Researcher: The target is an aldehyde-activating protein from Sorangium cellulosum: MTVKTYRASCMCKKVQFEVDVDLSKGTTRCNCTSCVKRRWWGVMVKPGHLRPIAGESELVKLGNSKGPGGFCKHCGIVAYAFGEAAEWNDGDYYSVNVATLDGLSPEERAAIPIMYLDGLHDTWAPLEASDQTRYL

The starting binder is a nanobody: EVQLQASGGGLVQAGGSLRLSCAASRSISGIFHEGWYRQAPGKQRELVASIIVTGKKYYPDSVKGRFAISRDNAENTVYLQMNSLKPEDTAVYYCNTLTFDVELFWGQGTQVTVSS

Structure prediction before any mutation:
Amino acid sequence: MTVKTYRASCMCKKVQFEVDVDLSKGTTRCNCTSCVKRRWWGVMVKPGHLRPIAGESELVKLGNSKGPGGFCKHCGIVAYAFGEAAEWNDGDYYSVNVATLDGLSPEERAAIPIMYLDGLHDTWAPLEASDQTRYL
Amino acid sequence: EVQLQASGGGLVQAGGSLRLSCAASRSISGIFHEGWYRQAPGKQRELVASIIVTGKKYYPDSVKGRFAISRDNAENTVYLQMNSLKPEDTAVYYCNTLTFDVELFWGQGTQVTVSS
Repeated sequence: MTVKTYRASCMCKKVQFEVDVDLSKGTTRCNCTSCVKRRWWGVMVKPGHLRPIAGESELVKLGNSKGPGGFCKHCGIVAYAFGEAAEWNDGDYYSVNVATLDGLSPEERAAIPIMYLDGLHDTWAPLEASDQTRYL
Repeated sequence: EVQLQASGGGLVQAGGSLRLSCAASRSISGIFHEGWYRQAPGKQRELVASIIVTGKKYYPDSVKGRFAISRDNAENTVYLQMNSLKPEDTAVYYCNTLTFDVELFWGQGTQVTVSS
């Protein structure tokens, strides 16, 4: 299990960044309205593991987010979003759109583990198997 | 590997209270979800309380106002305070923790029995 550095980009390539992540540990999707409508597929990293390269100024923030991130104003692709943690919970994080990671073959993407979570009730509890496809 | 120890169950009269503890064997960094669940015989396991990464708490309607989840950071412990207990709260109670790295840990069950 190995952390790798991936180049990442929006569709039009105006937004570019780097992400350090071990995708074999897992990624997440949730059933909240926002994630369903955006088809969001995310992985979480600490702030030091995401580095802007180009086009950060082209990002438009999602909702009332207070931190860096958003969607590319030119192509609409959501790149990453800032997440606040409780003071006791080891600091803030980024949620990164796994689809923006470059250099993955179709076979590599298919092998990435996905845990499905309950976002409708803001529990982030793992969904039971009977519920996973209901909201995808 | 982190181990979770759930404890504090027992026999109590209806209207009474119990406090469950879920102690982690070591500090857990990057917690995304901590939850208390219960499973009665012949029923599906259900979530009865959670705390997520932001500190936001959740309770289903069946226990809202009676159950309270909290955590003690220094002791690596999550608590479930159960008040105004009813016979239908009788179940085995379990705790879990989900991390940023998508690691999921479960504690052993602790039995809660509420007599009428």

Where do they meet?

Modeller: The structures and effects on binding described here are all computed, not measured. Numbering runs sequentially along each chain, without an antibody scheme. The nanobody's CDR1 and CDR2 reach the target's loops around W88 and T123, while CDR3 meets target K25, G26, Y93, M115 and L117.

Researcher: What do the binder substitutions G55H and L98K do in the first round?

Modeller: Predicted affinity is much lower. Binder G55 originally skims target A86 and W88, and L98 rests against M115 and L117. The variant cannot be placed reliably, though a charged lysine plausibly suits that hydrophobic patch poorly.

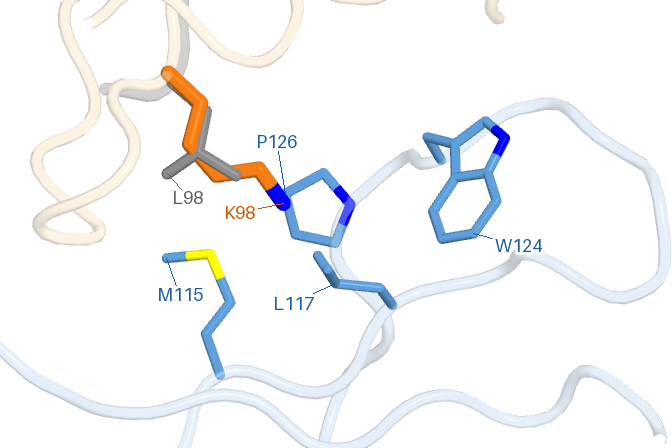
L98K beside target M115, L117, W124 and P126, with the old side chain gray, the new one orange and target residues blue. Dashes in these pictures mark polar contacts in a single prediction; some don't hold up in repeat predictions, and the text doesn't count them.

Researcher: What about G30H, I51F and V53Y?

Modeller: They are expected to reduce affinity. Binder H30 adds hydrogen bonds to target N89, G91 and D92, and F51 still touches W88. Binder Y53 reaches target W88 and W124 but loses valine's backbone bonds to A86 and N89, which may offset the gains.

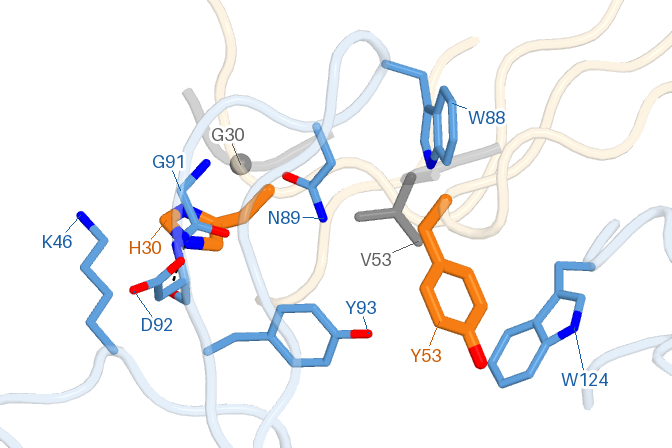
V53Y and G30H near target W88, N89, G91, D92, Y93 and W124.

Researcher: And I51L with I52L?

Modeller: Predicted affinity is far lower. Binder L51 keeps target W88, but L52 retains only W124, letting go of D122 and T123. Binder K56 also loses its salt bridge to target D122. Side-chain branching may matter here, even with size unchanged.

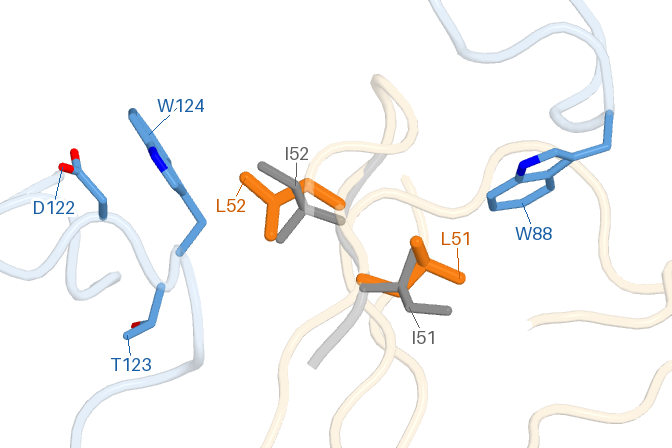
I52L and I51L with target W88, D122, T123 and W124.

Researcher: How do F32L and V102L fare?

Modeller: Predicted affinity is higher, and this becomes the current lead. Binder L32 keeps target M44 and W124 while giving up L117. In CDR3, L102 adds target T27 and T28 to valine's G26 and M115. Its longer reach may help, although the substitutions are not separated.

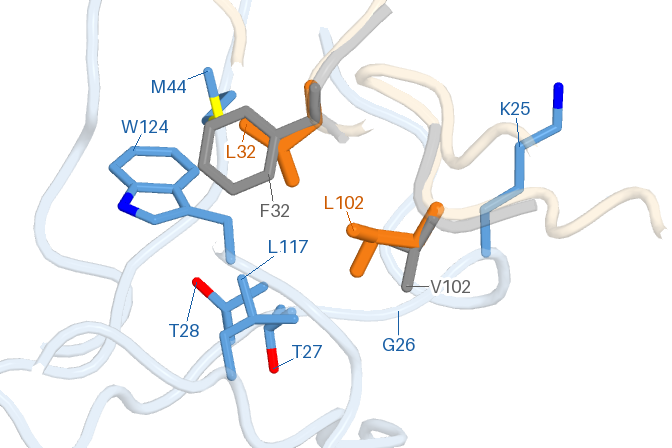
V102L and F32L near target G26, T27, T28, M44, L117 and W124.

Researcher: What happens when that lead takes G30R and L32N?

Modeller: The pair is expected to reduce affinity. Binder R30 forms a salt bridge with target D90, which glycine only brushed, but polar N32 loses the hydrophobic contact with M44. The binder also shifts, taking its I31 away from target W88 and N89.

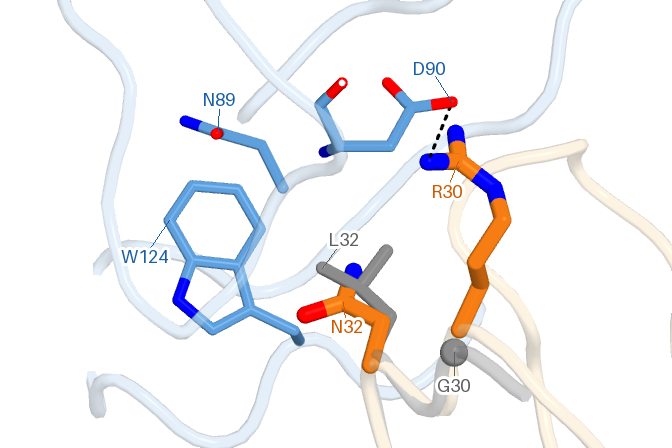
L32N and G30R near target N89, D90 and W124, with the old binder laid onto the new pose.

Researcher: And G30K with F100W?

Modeller: Predicted affinity is about unchanged, so neither is kept. Binder K30 meets target W88 and N89, while W100 keeps Y93 and trades K46 for M44, W88 and N89. Possibly cancelling those gains, the pose moves, binder I31 loses its contacts, and binder D101 approaches the similarly charged target D90.

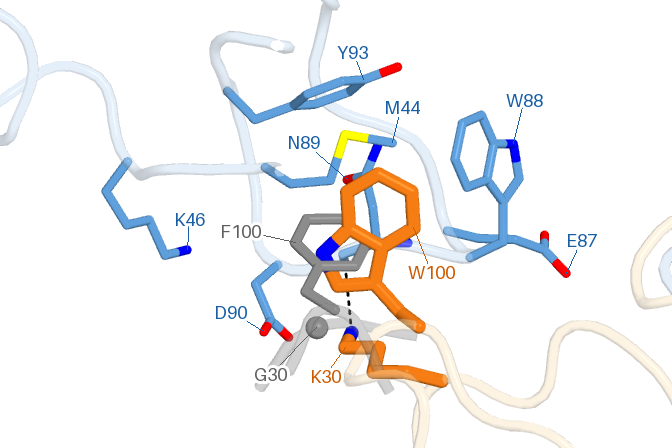
F100W and G30K near target M44, K46, W88, N89, D90 and Y93.

Researcher: What follows from I31H, T54K and Y58H?

Modeller: Much lower predicted affinity. Binder H31 moves its backbone bond from target N89 to W88, K54 finds no lasting partner, and H58 keeps T123 but loses H121. Binder V53 also loses its backbone bonds to target A86 and N89, so the cost may be shared.

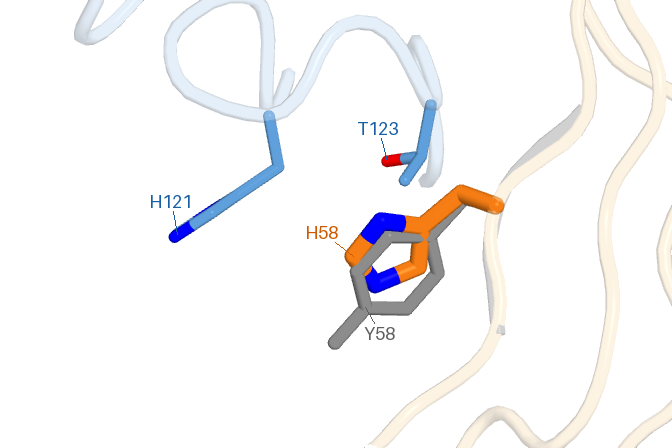
Y58H near target H121 and T123, with the old binder laid onto the new pose.

Researcher: How about L32N, T54L and F100Y?

Modeller: These are expected to reduce affinity sharply. In the current lead, binder L32 contacts target M44 and W124, T54 grazes E84 to A86, and F100 meets K46 and Y93. The variant's placement is too uncertain for contacts to explain the result.

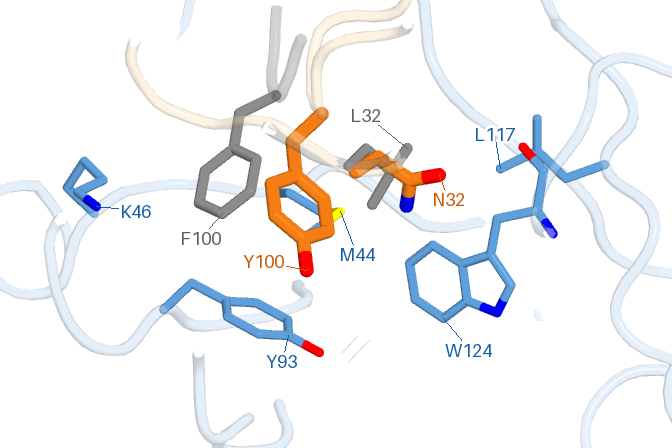
F100Y and L32N near target M44, K46, Y93 and W124, with the variant laid onto the earlier design's pose.

Researcher: What does a round with S50T and Y58N give?

Modeller: Similar predicted affinity, and the current lead stays. Binder T50 sits closer against target T123 than serine does. Binder N58 exchanges the ring's contacts with target H121 and T123 for a hydrogen bond to the D122 backbone, apparently an even trade overall.

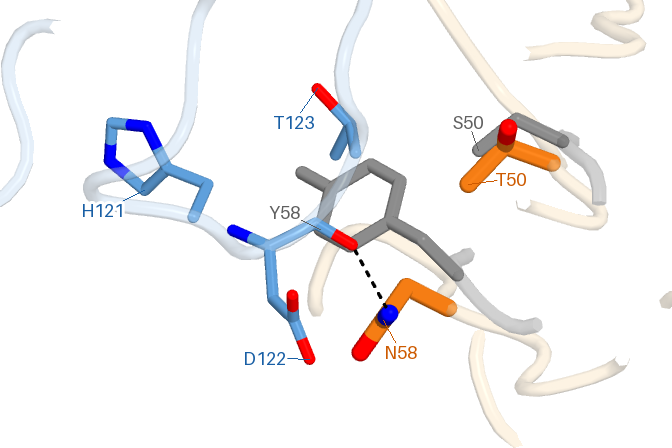
Y58N and S50T beside target H121, D122 and T123.

Researcher: And I52T with L102V?

Modeller: Predicted affinity is far lower. Binder T52 only skims target D122 to W124, where isoleucine sits snugly, and V102 loses G26 and T27. The pose shifts too. Both smaller side chains probably leave surface uncovered.

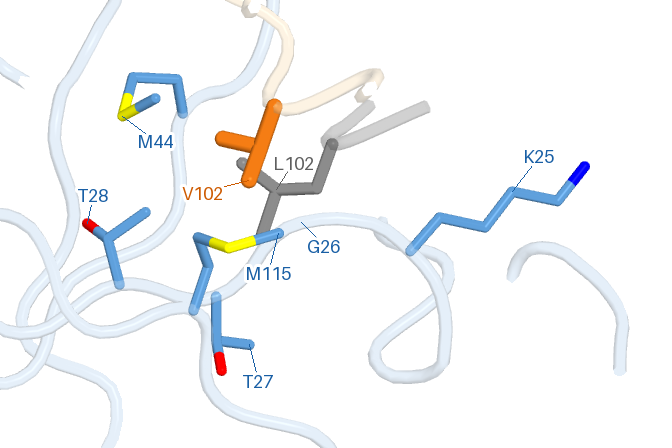
L102V near target G26, T27, T28 and M115.

Researcher: What about S29Y, T54V and L104V?

Modeller: They are expected to reduce affinity. Binder Y29 gains firmer contact with target D90, and V54 remains peripheral. Binder V104 loses leucine's contact with target P126 and hardly reaches M115, suggesting valine is too short.

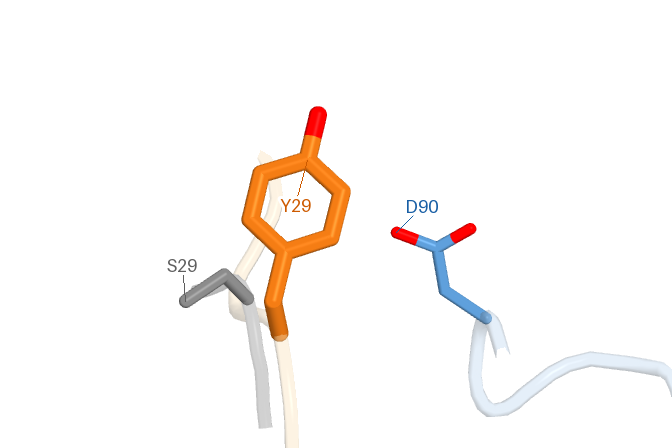
S29Y beside target D90.

Researcher: How do I52L, T54M and Y58F compare?

Modeller: Predicted affinity is much lower. Binder L52 and F58 keep their predecessors' partners along target H121 to W124, while M54 has no stable contact, so local contacts explain little. The binder does move, separating its I31 from target W88 and N89, and its L32 from M44.

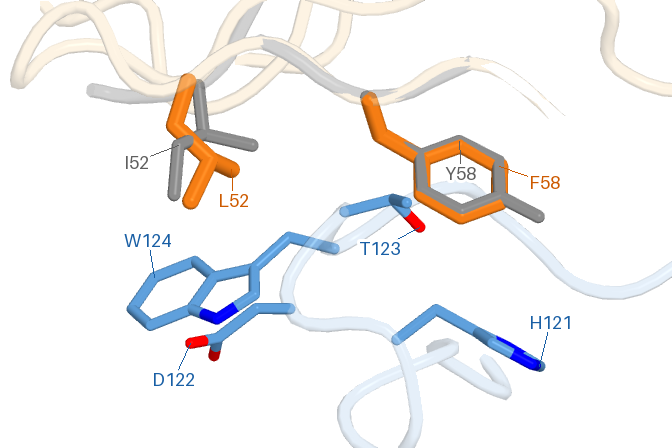
I52L and Y58F along target H121 to W124, with the old binder laid onto the new pose.

Researcher: And L32P with Y58S?

Modeller: The pair is expected to reduce affinity greatly. Binder P32 keeps target W124 but loses M44, and little S58 scarcely reaches H121 and T123. The pose changes, perhaps because proline constrains the CDR1 backbone.

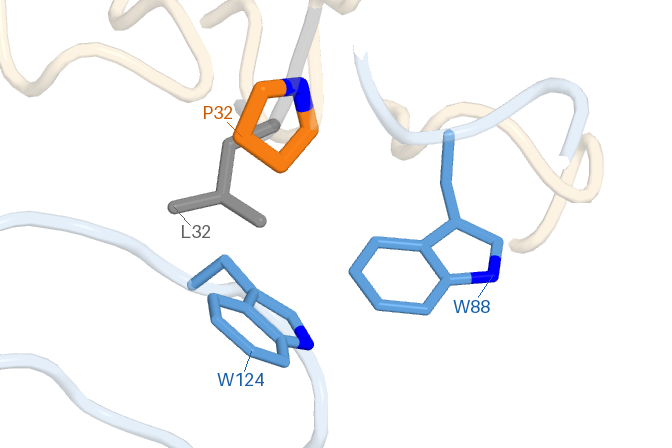
L32P near target W88 and W124, with the old binder laid onto the new pose.

Researcher: What about G30K, V53W and F100W?

Modeller: Predicted affinity is higher, and all three enter the current lead. In a shifted pose, binder K30 touches target W88 and N89 and forms a salt bridge with D90, while W100 spreads across M44, W88 to D90, and Y93. Binder W53 gives up valine's backbone bonds and lies against target W88 and W124. G30K and F100W together were neutral, so V53W makes the difference in this combination, plausibly by spanning those tryptophans with its broad ring.

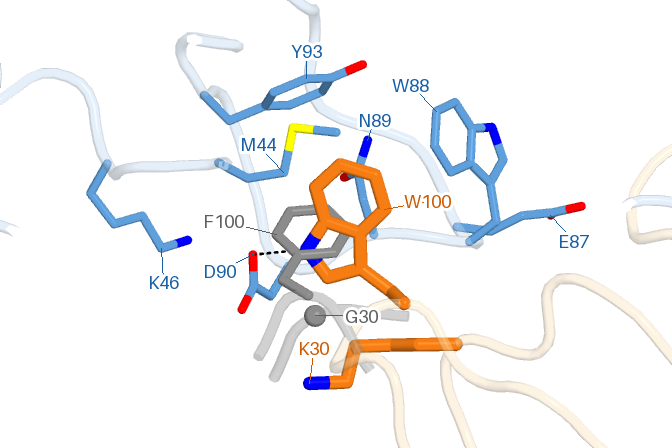
F100W and G30K near target M44, E87, W88, N89, D90 and Y93.

Researcher: From there, what do K30S and L104V do?

Modeller: They are expected to reduce affinity substantially. Binder S30 hydrogen-bonds to target D90 but loses the salt bridge and the contacts with W88 and N89. Binder V104 again loses target P126 and only brushes M115. Both positions seem to need more reach.

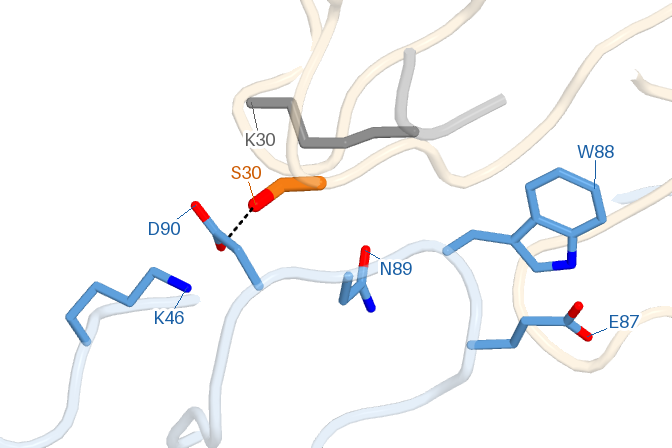
K30S near target E87, W88, N89 and D90.

Researcher: And Y58Q with L102W?

Modeller: Predicted affinity is lower. Binder Q58 keeps target T123 and now hydrogen-bonds to the H121 backbone. Binder W102 loses target T27 but adds M44, L117 and W124. The contacts offer no clear reason for the decline.

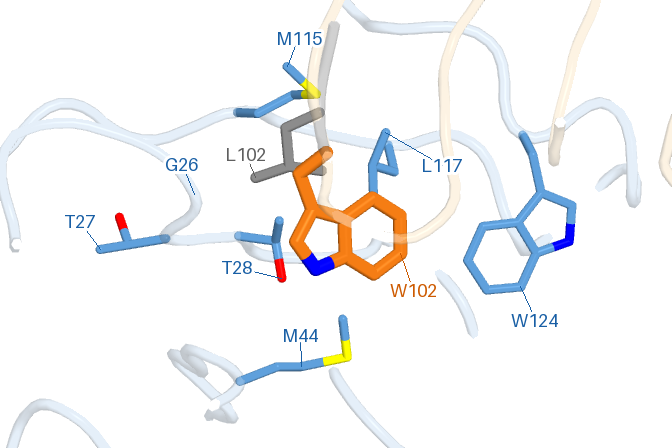
L102W near target G26, T27, T28, M44, L117 and W124.

Researcher: What comes of L32F and Y58R?

Modeller: Predicted affinity is essentially level, so the current lead stands. Binder F32 keeps target W124 and swaps W88 for L117. Binder R58 keeps target T123 and trades H121 for a salt bridge with D122. Losses elsewhere, including binder W100 against target Y93, may balance that.

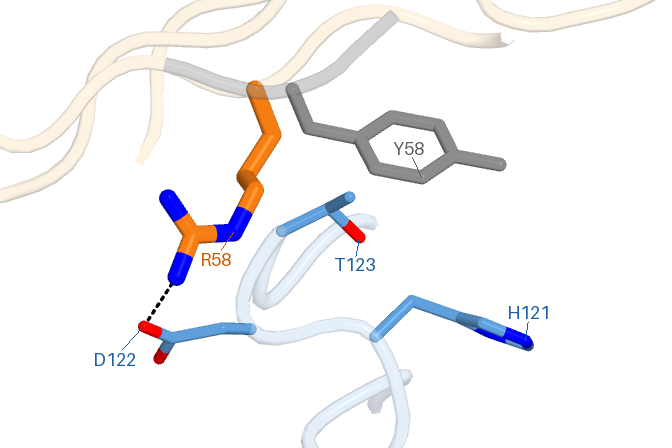
Y58R beside target H121, D122 and T123.

Researcher: And Y58N with D101F?

Modeller: They are expected to enhance affinity, and both are kept. Binder N58 leaves target H121, retains T123 and hydrogen-bonds to the D122 backbone. Binder F101 rests against target D90, replacing an aspartate that probably repelled it, and K30 gains bonds to the E87 and N89 backbones. Charge relief is a plausible cause, but D101F never appears alone.

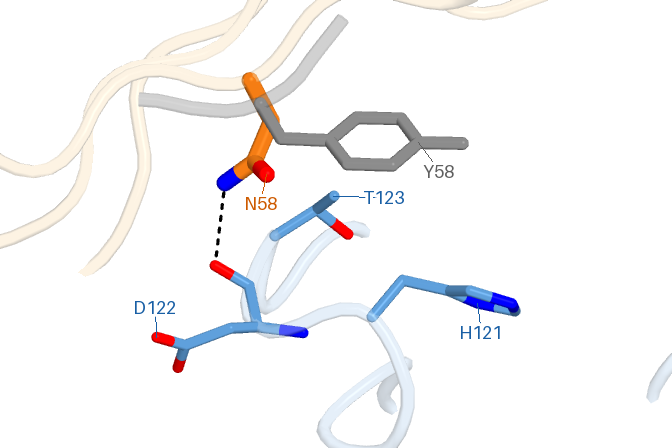
Y58N beside target H121, D122 and T123.

Researcher: Which design is best overall?

Modeller: This one, carrying G30K, F32L, V53W, Y58N, F100W, D101F and V102L. Its predicted affinity is much higher than the starting nanobody's, and its interface is modelled with confidence: EVQLQASGGGLVQAGGSLRLSCAASRSISKILHEGWYRQAPGKQRELVASIIWTGKKNYPDSVKGRFAISRDNAENTVYLQMNSLKPEDTAVYYCNTLTWFLELFWGQGTQVTVSS

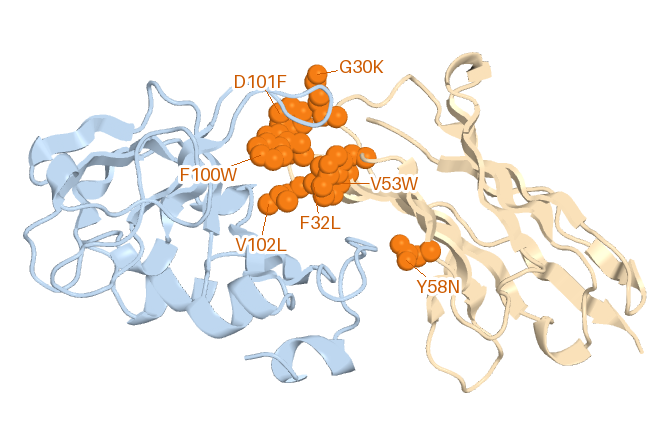
The final complex, with the target pale blue, the binder pale orange and side chains that differ from the start as orange spheres.

Researcher: What does this target want from a binder?

Modeller: Around target W88, the predictions favor large side chains: binder W53 spanning W88 and W124, W100 covering M44, W88, N89 and Y93, and a long K30 bonding to the loop's backbone. Beside target D90, they favor phenylalanine over an acid at binder 101.

Along target D122 to A125, they favor retaining binder H33, L47 and I52, with K56 pairing with D122 and a hydrogen-bond donor such as asparagine at 58. Binder leucines at 98, 102 and 104 cover target M115, with L102 extending to G26 through T28 and L104 to P126.

Mostly on the evidence of combined substitutions, they disfavor lysine at binder 98, asparagine or proline at 32, leucine or threonine at 52, and shortening 102 or 104 to valine. Extra contacts alone do not ensure higher predicted affinity.